The target is a DUF2344 domain-containing protein from Eubacteriales, or possibly one domain of it. Its binding site combines helices, loops and short stretches of strand, with hydrophobic patches among charged side chains.

Target sequence: MTEKNIRAPEPRVVRLKFIKVGALQYISHLDLQRTMARVLARSRIPVWYTEGFNPHIKLVFAAPLAVGVESVCEFLDIRVTGEIPCGEIVRRLNDELTDELRVVEAYYPDTKFSEIAAADYVYKIKTAGAGEELASKIKKYLTTPPVMVTRKTKSGEQEIDIAKIISRLEVSFSEAEGIVEMSARLPAGSSLSISPELPIDALRAGGLILAGDITEEGYSILRTRLLFADGREFW

The starting design, a 78-residue minibinder: MKFSADEYELISEILSKAIKDEEYAKKAIDAAGIDDDDLLSDEAKEIKKKMRKKGFIPKQLAAFAMALYRLYYLYYRD

Structure prediction before any mutation:
């Protein structure tokens, strides 16, 4: 009987939780993939490379993040071939990253990205007429069907009733900042994913926000959580 | 800072090219970040002309210049 060959350790999946905010909100999902691959290569973390003619680092991202949307809850799975503590992975990556693209956590996952069903978003809206009355009108408008918006799909345009889709809607006025704050939960799964821009589109179409001077008005969108179908926070 | 759909399309085009070509990336940074057109190369002038045609206002140019610089720093640093 021949002795068994010694094999290199099997690669192990490590899940990275990271933020993507500030100036980097404008880079596309594809460009984020390319950037993270370069950062990983520079970090000297022992990552697994695909086999074949053109080996590359295998990167698997959770739900894509729309351009112009910030997030504190992005996820990326990589495969690691060597013995390295997850805390060291975080440190090495953050040495190569910036405060706007930063790893907050690394761990060995026991879930699949296909289990993601929804996302939570926080909106900050600087608009003429901001106040408690406007916040109440926004809440009423987005919770009173029908509120029709046009959604772009690969096969064309689709009309949807965003008031039937938004859940966990809260709207308030921040006196300290002089802005309307809104939070909402939207589908973010493989079978249905709704752009966080659509509630804004609906409010603009209804004449409630952003109808004034474009140099003085604006908004931001922050993805704060990804969620399982049962509403537990994805991790 | 937000952009229109047409502006995001141009932003995405420029950023994707910047990742593929370091010399283009430098020219794109100059186009968005340098106010004085006389300091721009011909290619950087062309890039800036595209952004002006799309209606970028000064705040949008500044925001995009920062995005280009951050991407360049992350992607091309030694």
């Amino acid at each position: 009987m021949t002795e068994k060959n010694i094999r290199a350790p099997e690669p192990r999946v490590v899940r990275l939780k990271f933020i993507k905010v500030g100036a980097l909100q404008y880079i596309s999902h594809l460009d984020l993939q390319r950037t993270m691959a370069r950062v990983l290569a520079r970090s000297r973390i022992p990552v697994w490379y695909t086999e074949g003619f053109n080996p590359h680092i295998k990167l698997v991202f959770a739900a894509p993040l729309a351009v112009g949307v910030e997030s504190v809850c992005e996820f990326l799975d990589i495969r690691v071939t060597g013995e390295i503590p997850c805390g060291e992975i975080v440190r090495r990556l953050n040495d190569e990253l910036t405060d706007e693209l930063r790893v907050v956590e690394a761990y060995y996952p026991d879930t699949k990205f296909s289990e993601i069903a929804a996302a939570d978003y926080v909106y900050k809206i600087k608009t003429a007429g901001a106040g408690e009355e406007l916040a109440s009108k926004i809440k009423k408008y987005l919770t009173t069907p029908p509120v029709m918006v046009t959604r772009k799909t690969k096969s064309g345009e689709q009309e949807i009733d965003i008031a039937k889709i938004i859940s966990r809607l809260e709207v308030s006025f921040s006196e300290a900042e002089g802005i309307v704050e809104m939070s909402a939960r939207l589908p973010a799964g493989s079978s249905l994913s709704i752009s966080p821009e659509l509630p804004i589109d609906a409010l603009r179409a209804g004449g409630l926000i952003l109808a004034g001077d474009i140099t003085e008005e604006g908004y931001s969108i922050l993805r704060t959580r990804l969620l399982f179908a049962d509403g537990r926070e994805f991790w | 800072m937000k952009f229109s759909a047409d502006e995001y399309e141009l932003i995405s085009e420029i950023l994707s090219k910047a990742i593929k070509d370091e010399e283009y990336a430098k020219k794109a940074i100059d186009a968005a970040g340098i106010d004085d057109d006389d300091l721009l190369s011909d290619e950087a002038k062309e890039i800036k002309k595209k952004m002006r045609k799309k209606g970028f206002i000064p705040k949008q140019l500044a925001a995009f210049a920062m995005a280009l610089y951050r991407l360049y720093y992350l992607y091309y640093r030694d």

The binder's first and fourth helices meet the target around Tyr26, Ile27 and a helix bearing Asp31, Arg34 and Arg38, while its N-terminal loop reaches toward the target's Tyr219. All structures and binding changes here come from computation, not experiment. Each design is made from, and compared with, the best so far: the incumbent.

What happens on changing phenylalanine 3 to leucine, leucine 15 to phenylalanine and isoleucine 19 to glutamate? Predicted affinity decreases sharply, and no reliable binding arrangement emerges. In the incumbent, the binder's Phe3 rests on the target's Tyr26, Leu15 on Ile27, and Ile19 on Asp31 and Arg34. A glutamate near Asp31 might be repelled, but any of the three substitutions could be responsible.

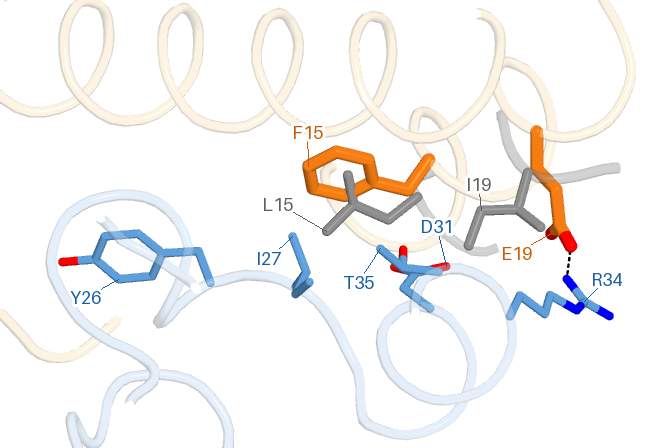
Isoleucine 19 to glutamate and leucine 15 to phenylalanine, with old side chains gray, new ones orange, and target residues including Ile27, Asp31 and Arg34 blue. Each close-up shows one of several predicted models, with close polar atoms joined by dashes; the text counts only contacts that most of the models share.

How does lysine 20 to aspartate, in the first helix, fare? It is predicted to stabilize the complex. The lysine holds a positive charge close to the target's Arg34, whereas aspartate forms a salt bridge with it. Turning repulsion into attraction is the likely benefit, and this design becomes the incumbent.

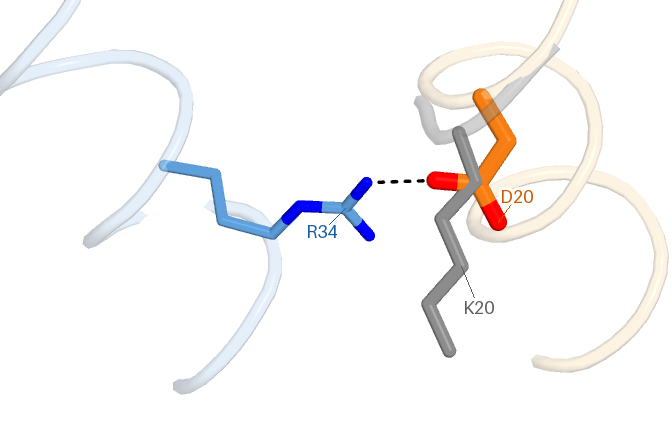
Lysine 20 to aspartate beside the target's Arg34.

What about isoleucine 11 to methionine, in the same helix? This design is expected to be a much weaker binder and is set aside. The binder's Ile11 only grazes the target's Tyr26, and the variant cannot be placed with confidence, so the contacts do not explain the loss.

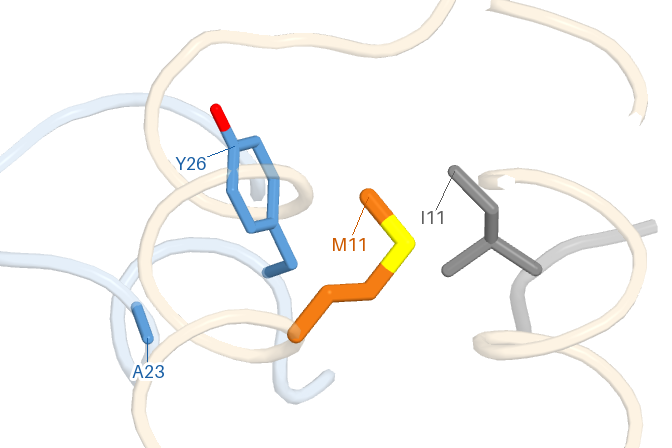
Isoleucine 11 to methionine, overlaid on the incumbent's pose near the target's Ala23 and Tyr26.

What follows from methionine 1 to arginine, aspartate 20 to asparagine and arginine 77 to leucine? Predicted affinity is far lower, with no dependable model of the complex, so the incumbent stays. Neutral asparagine cannot keep the salt bridge to the target's Arg34. In the binder's terminal loops, Met1 had a backbone hydrogen bond to the target's Tyr26, while Arg77 lay against Arg42 and Glu96 and bonded to the Asp95 backbone. Any relief of repulsion from Arg42 appears to be outweighed.

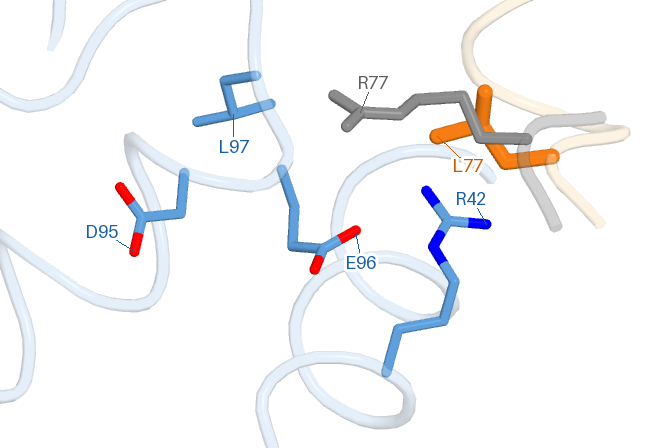
Arginine 77 to leucine near the target's Arg42, Asp95 and Glu96.

How do serine 12 to tyrosine and leucine 71 to glutamine affect things? Together they are predicted to destabilize the complex severely, and neither is kept. Both original residues make only glancing contact with the target, Ser12 at Ser28 and Asp31, and Leu71 at Leu24, Ile27 and Thr35. The variant's placement is uncertain, but tyrosine may be too bulky, or glutamine too polar for its neighbors.

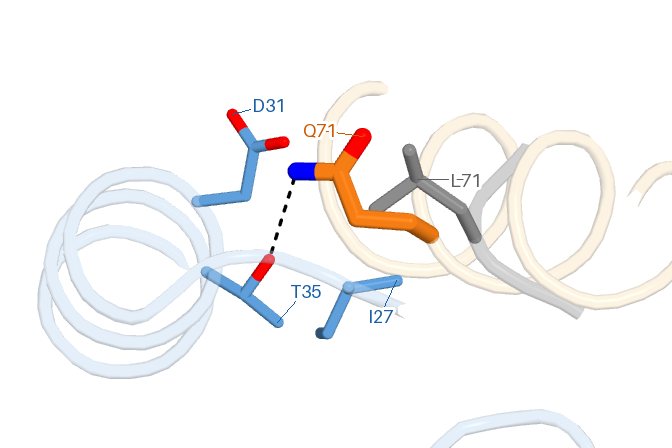
Leucine 71 to glutamine near the target's Ile27, Asp31 and Thr35.

What does pairing leucine 15 to serine with alanine 67 to valine do? Predicted affinity increases, giving a new incumbent. In the first helix, Ser15 gives up packing on the target's Ile27 and just brushes Asp31. In the fourth, valine keeps alanine's contact with the target's Tyr26 and adds Ala23, perhaps filling spare room. The binder's Tyr75 also gains hydrogen bonds to the target backbone, while Met66 and Leu74 lose some packing. Neither substitution can be credited alone.

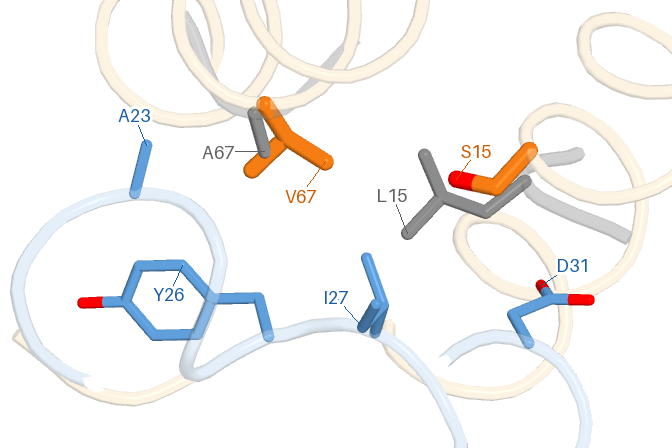
Alanine 67 to valine and leucine 15 to serine, with the target's Ala23, Tyr26, Ile27 and Asp31.

What comes of methionine 1 to phenylalanine, leucine 71 to tryptophan and leucine 74 to histidine? The result is expected to be a far weaker binder, with no trustworthy bound structure. In the incumbent, which stays, these fourth-helix leucines cover largely hydrophobic target surface: Leu71 on Leu24 and Ile27, and Leu74 on Leu97 and Thr98. Tryptophan may crowd it and histidine may be too polar. Met1's backbone hydrogen bonds to the target's Tyr26 and Tyr219 could also be disturbed.

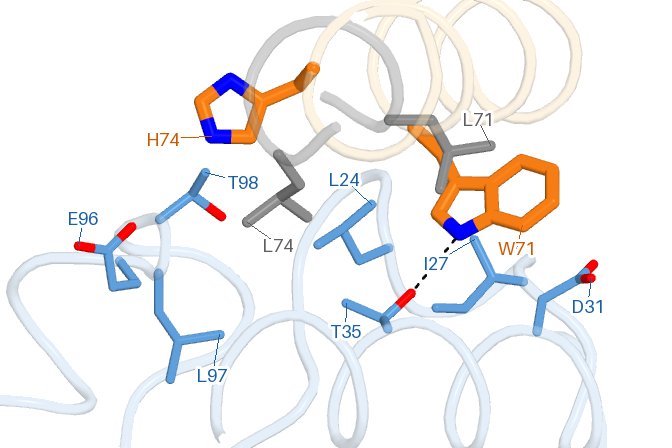
Leucine 74 to histidine and leucine 71 to tryptophan, near the target's Leu24, Ile27, Leu97 and Thr98.

And lysine 2 to tyrosine, isoleucine 11 to methionine and isoleucine 19 to leucine? Predicted affinity is higher, and all three carry forward. The binder's Lys2 had a salt bridge to Glu197 and a hydrogen bond to the Gly68 backbone. Tyrosine trades these for broad packing on the target's Arg204, Leu210, Ile214, Glu217 and Gly218, while retaining Tyr219. Leu19 keeps its predecessor's contacts and adds a backbone hydrogen bond to the target's Arg34. Met11, so costly alone earlier, now sits against the target's Tyr26, suggesting that its effect depends on the surrounding sequence.

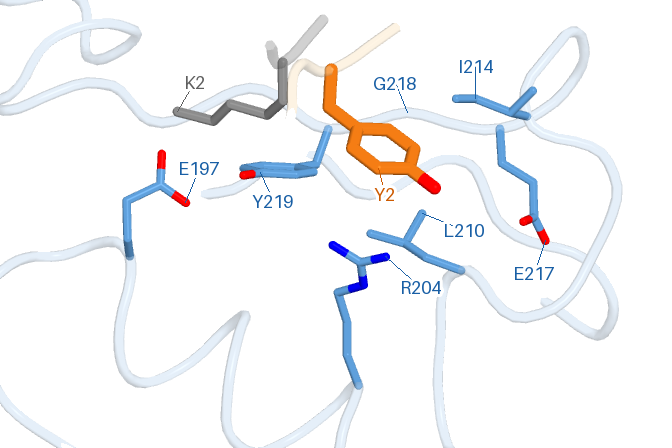
Lysine 2 to tyrosine among the target's Glu197, Arg204, Leu210, Ile214 and Tyr219.

Where do methionine 11 to glutamate, serine 15 to arginine and valine 67 to methionine lead? They are predicted to destabilize the complex greatly and are dropped. The incumbent's Met11 and Val67 both lean on the target's Tyr26, and its Ser15 hydrogen-bonds to Asp31. A charge beside that ring, or longer side chains in tight space, could be the trouble, though there is no reliable structure to check.

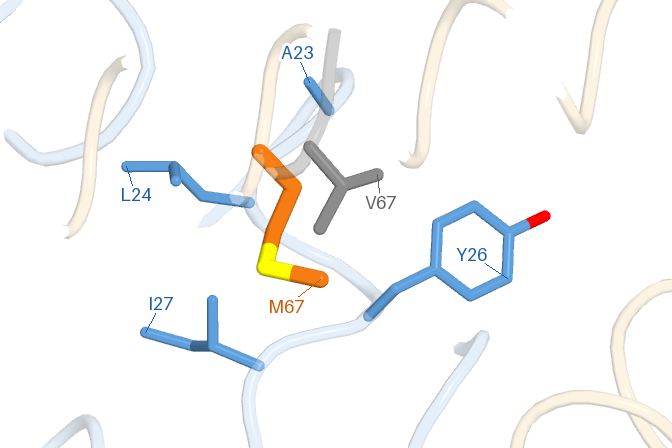
Valine 67 to methionine near the target's Ala23, Leu24, Tyr26 and Ile27.

What is the effect of serine 15 to glutamine, leucine 19 to phenylalanine and leucine 74 to phenylalanine? Predicted affinity decreases, and the incumbent holds. Each new residue finds target partners: Gln15 trades Asp31 for the backbone of Tyr26 and Ser28, Phe19 trades Asp31 for Arg38, and Phe74 adds Val39 and Leu101. However, the binder's Asp20 loses its salt bridge to Arg34, which may cost more than the added packing returns.

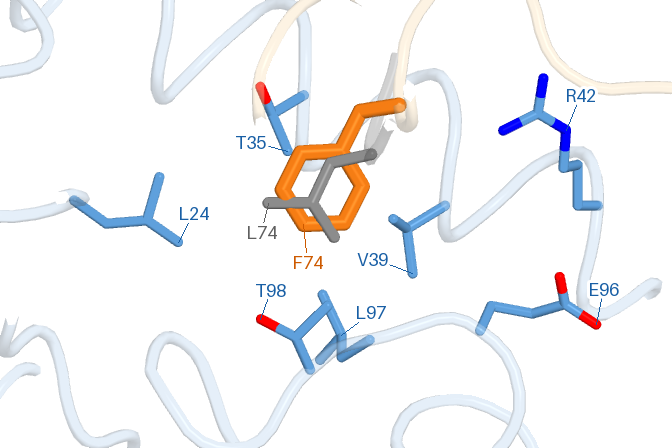
Leucine 74 to phenylalanine among the target's Leu24, Thr35, Val39, Leu97 and Thr98.

How does tyrosine 8 to phenylalanine compare? Predicted affinity is about the same, so the tyrosine stays. Either ring in this first-helix position lies against the target's Tyr26, Val67 and Gly68, which suggests that the hydroxyl adds little.

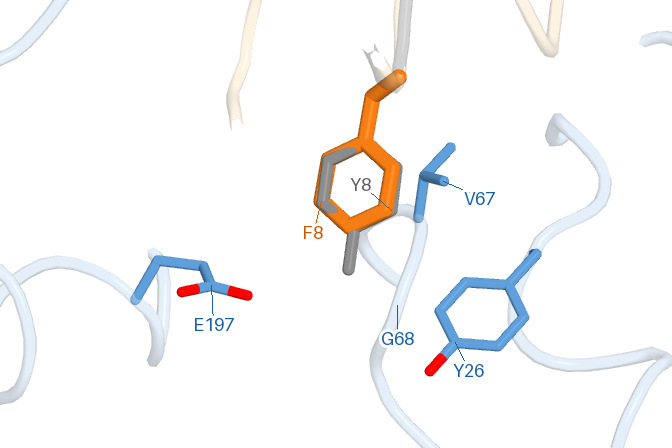
Tyrosine 8 to phenylalanine beside the target's Tyr26, Val67 and Gly68.

What about tyrosine 73 to lysine, in the fourth helix? This design is expected to bind about as well as the incumbent and does not replace it. Tyrosine rests on the target's Thr98, while lysine finds no lasting partner. That contact seems dispensable, or is offset by hydrogen bonds gained at the binder's ends.

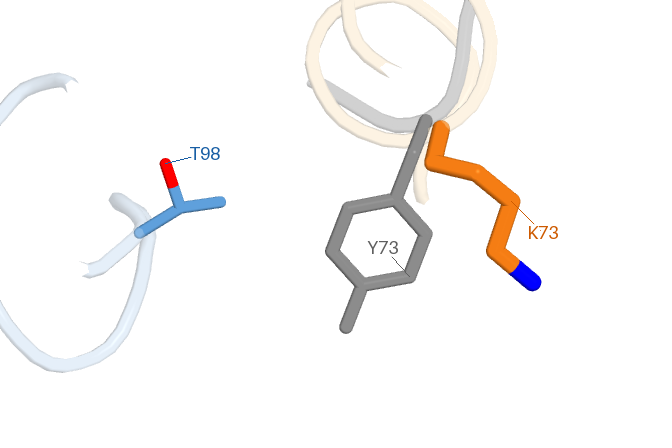
Tyrosine 73 to lysine next to the target's Thr98.

What happens with tyrosine 75 to phenylalanine? Predicted affinity is essentially unchanged, and the incumbent remains. Both rings lie along the target's Arg34, Thr35 and Arg38, and the variant adds a backbone hydrogen bond to Arg38. Here too, the hydroxyl appears unnecessary.

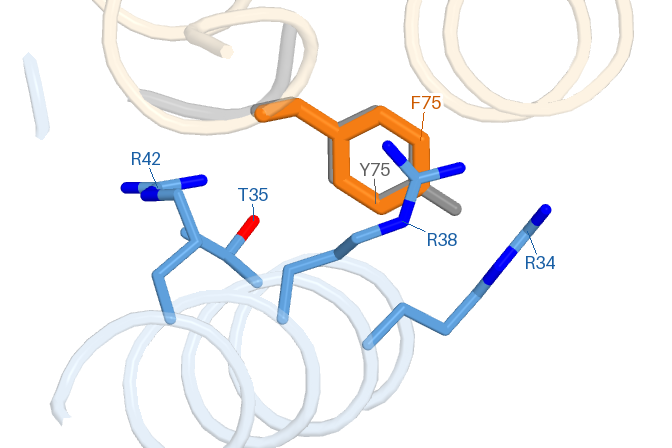
Tyrosine 75 to phenylalanine with the target's Arg34, Thr35 and Arg38.

How do tyrosine 8 to leucine and valine 67 to leucine play out? The complex is predicted to be about equally stable, and neither is adopted. Leu8 only skims the target's Tyr26 and Val67, while the binder's Leu67 keeps Tyr26 and exchanges Ala23 for Leu24 and Ile27. Both substitutions may be harmless, or a loss and a gain may cancel.

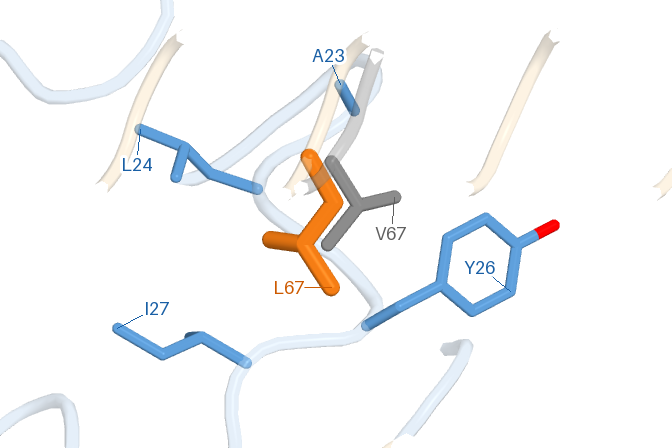
Valine 67 to leucine among the target's Ala23, Leu24, Tyr26 and Ile27.

What results from aspartate 20 to glutamine with tyrosine 75 to threonine? Predicted affinity is lower, so the incumbent stands. Gln20 has only faint contact with the target's Arg34 in place of a salt bridge, and the small Thr75 retains Arg38 but loses Arg34 and Thr35. Lost attraction and lost packing could both contribute.

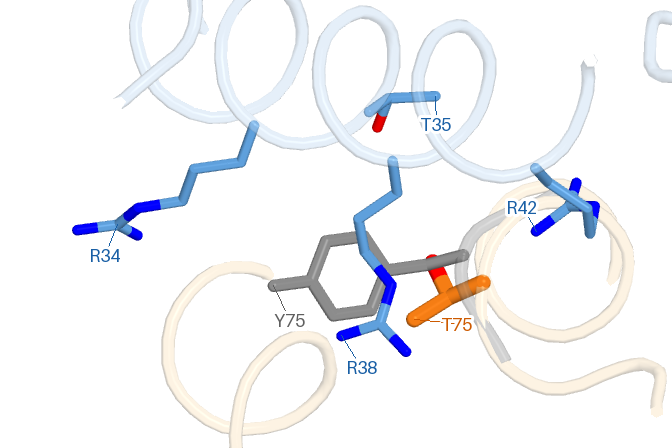
Tyrosine 75 to threonine with the target's Arg34, Thr35 and Arg38.

The best design overall carries Tyr2, Met11, Ser15, Leu19, Asp20 and Val67. It is expected to be a much stronger binder than the start, and its interface is modelled with confidence.

Its sequence: MYFSADEYELMSEISSKALDDEEYAKKAIDAAGIDDDDLLSDEAKEIKKKMRKKGFIPKQLAAFAMVLYRLYYLYYRD

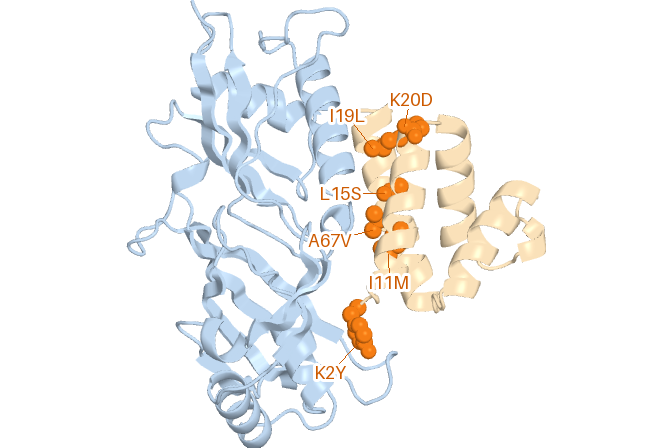
The final complex, with the target pale blue, the binder pale orange, and side chains that differ from the start as orange spheres.

The predictions favor a negative charge at binder position 20, opposite the target's Arg34. Aspartate there is the only gain traced to a single substitution, and every later design that replaces it or loses its salt bridge fares worse, though always with other changes present.

They also favor hydrophobic cover for the target's Tyr26, supplied by the binder's Phe3, Tyr8, Met11 and Val67. Tyr2 spread across the target's Leu210 and Ile214 patch, a small Ser15 facing Asp31, and Leu19 against Arg34 all belong to favorable combinations, with their individual shares unknown. On the fourth helix, the predictions support keeping leucines at 71 and 74 and an aromatic ring at 75. Tyrosine and phenylalanine serve similarly at 8 and 75, and position 73 tolerates lysine.

The choices to avoid, judging from combined substitutions, are glutamate at 11 or 19, phenylalanine, arginine or glutamine at 15, and polar or bulky aromatic replacements at 71 and 74. Methionine at 11 calls for care, since the predictions favor it only alongside other changes.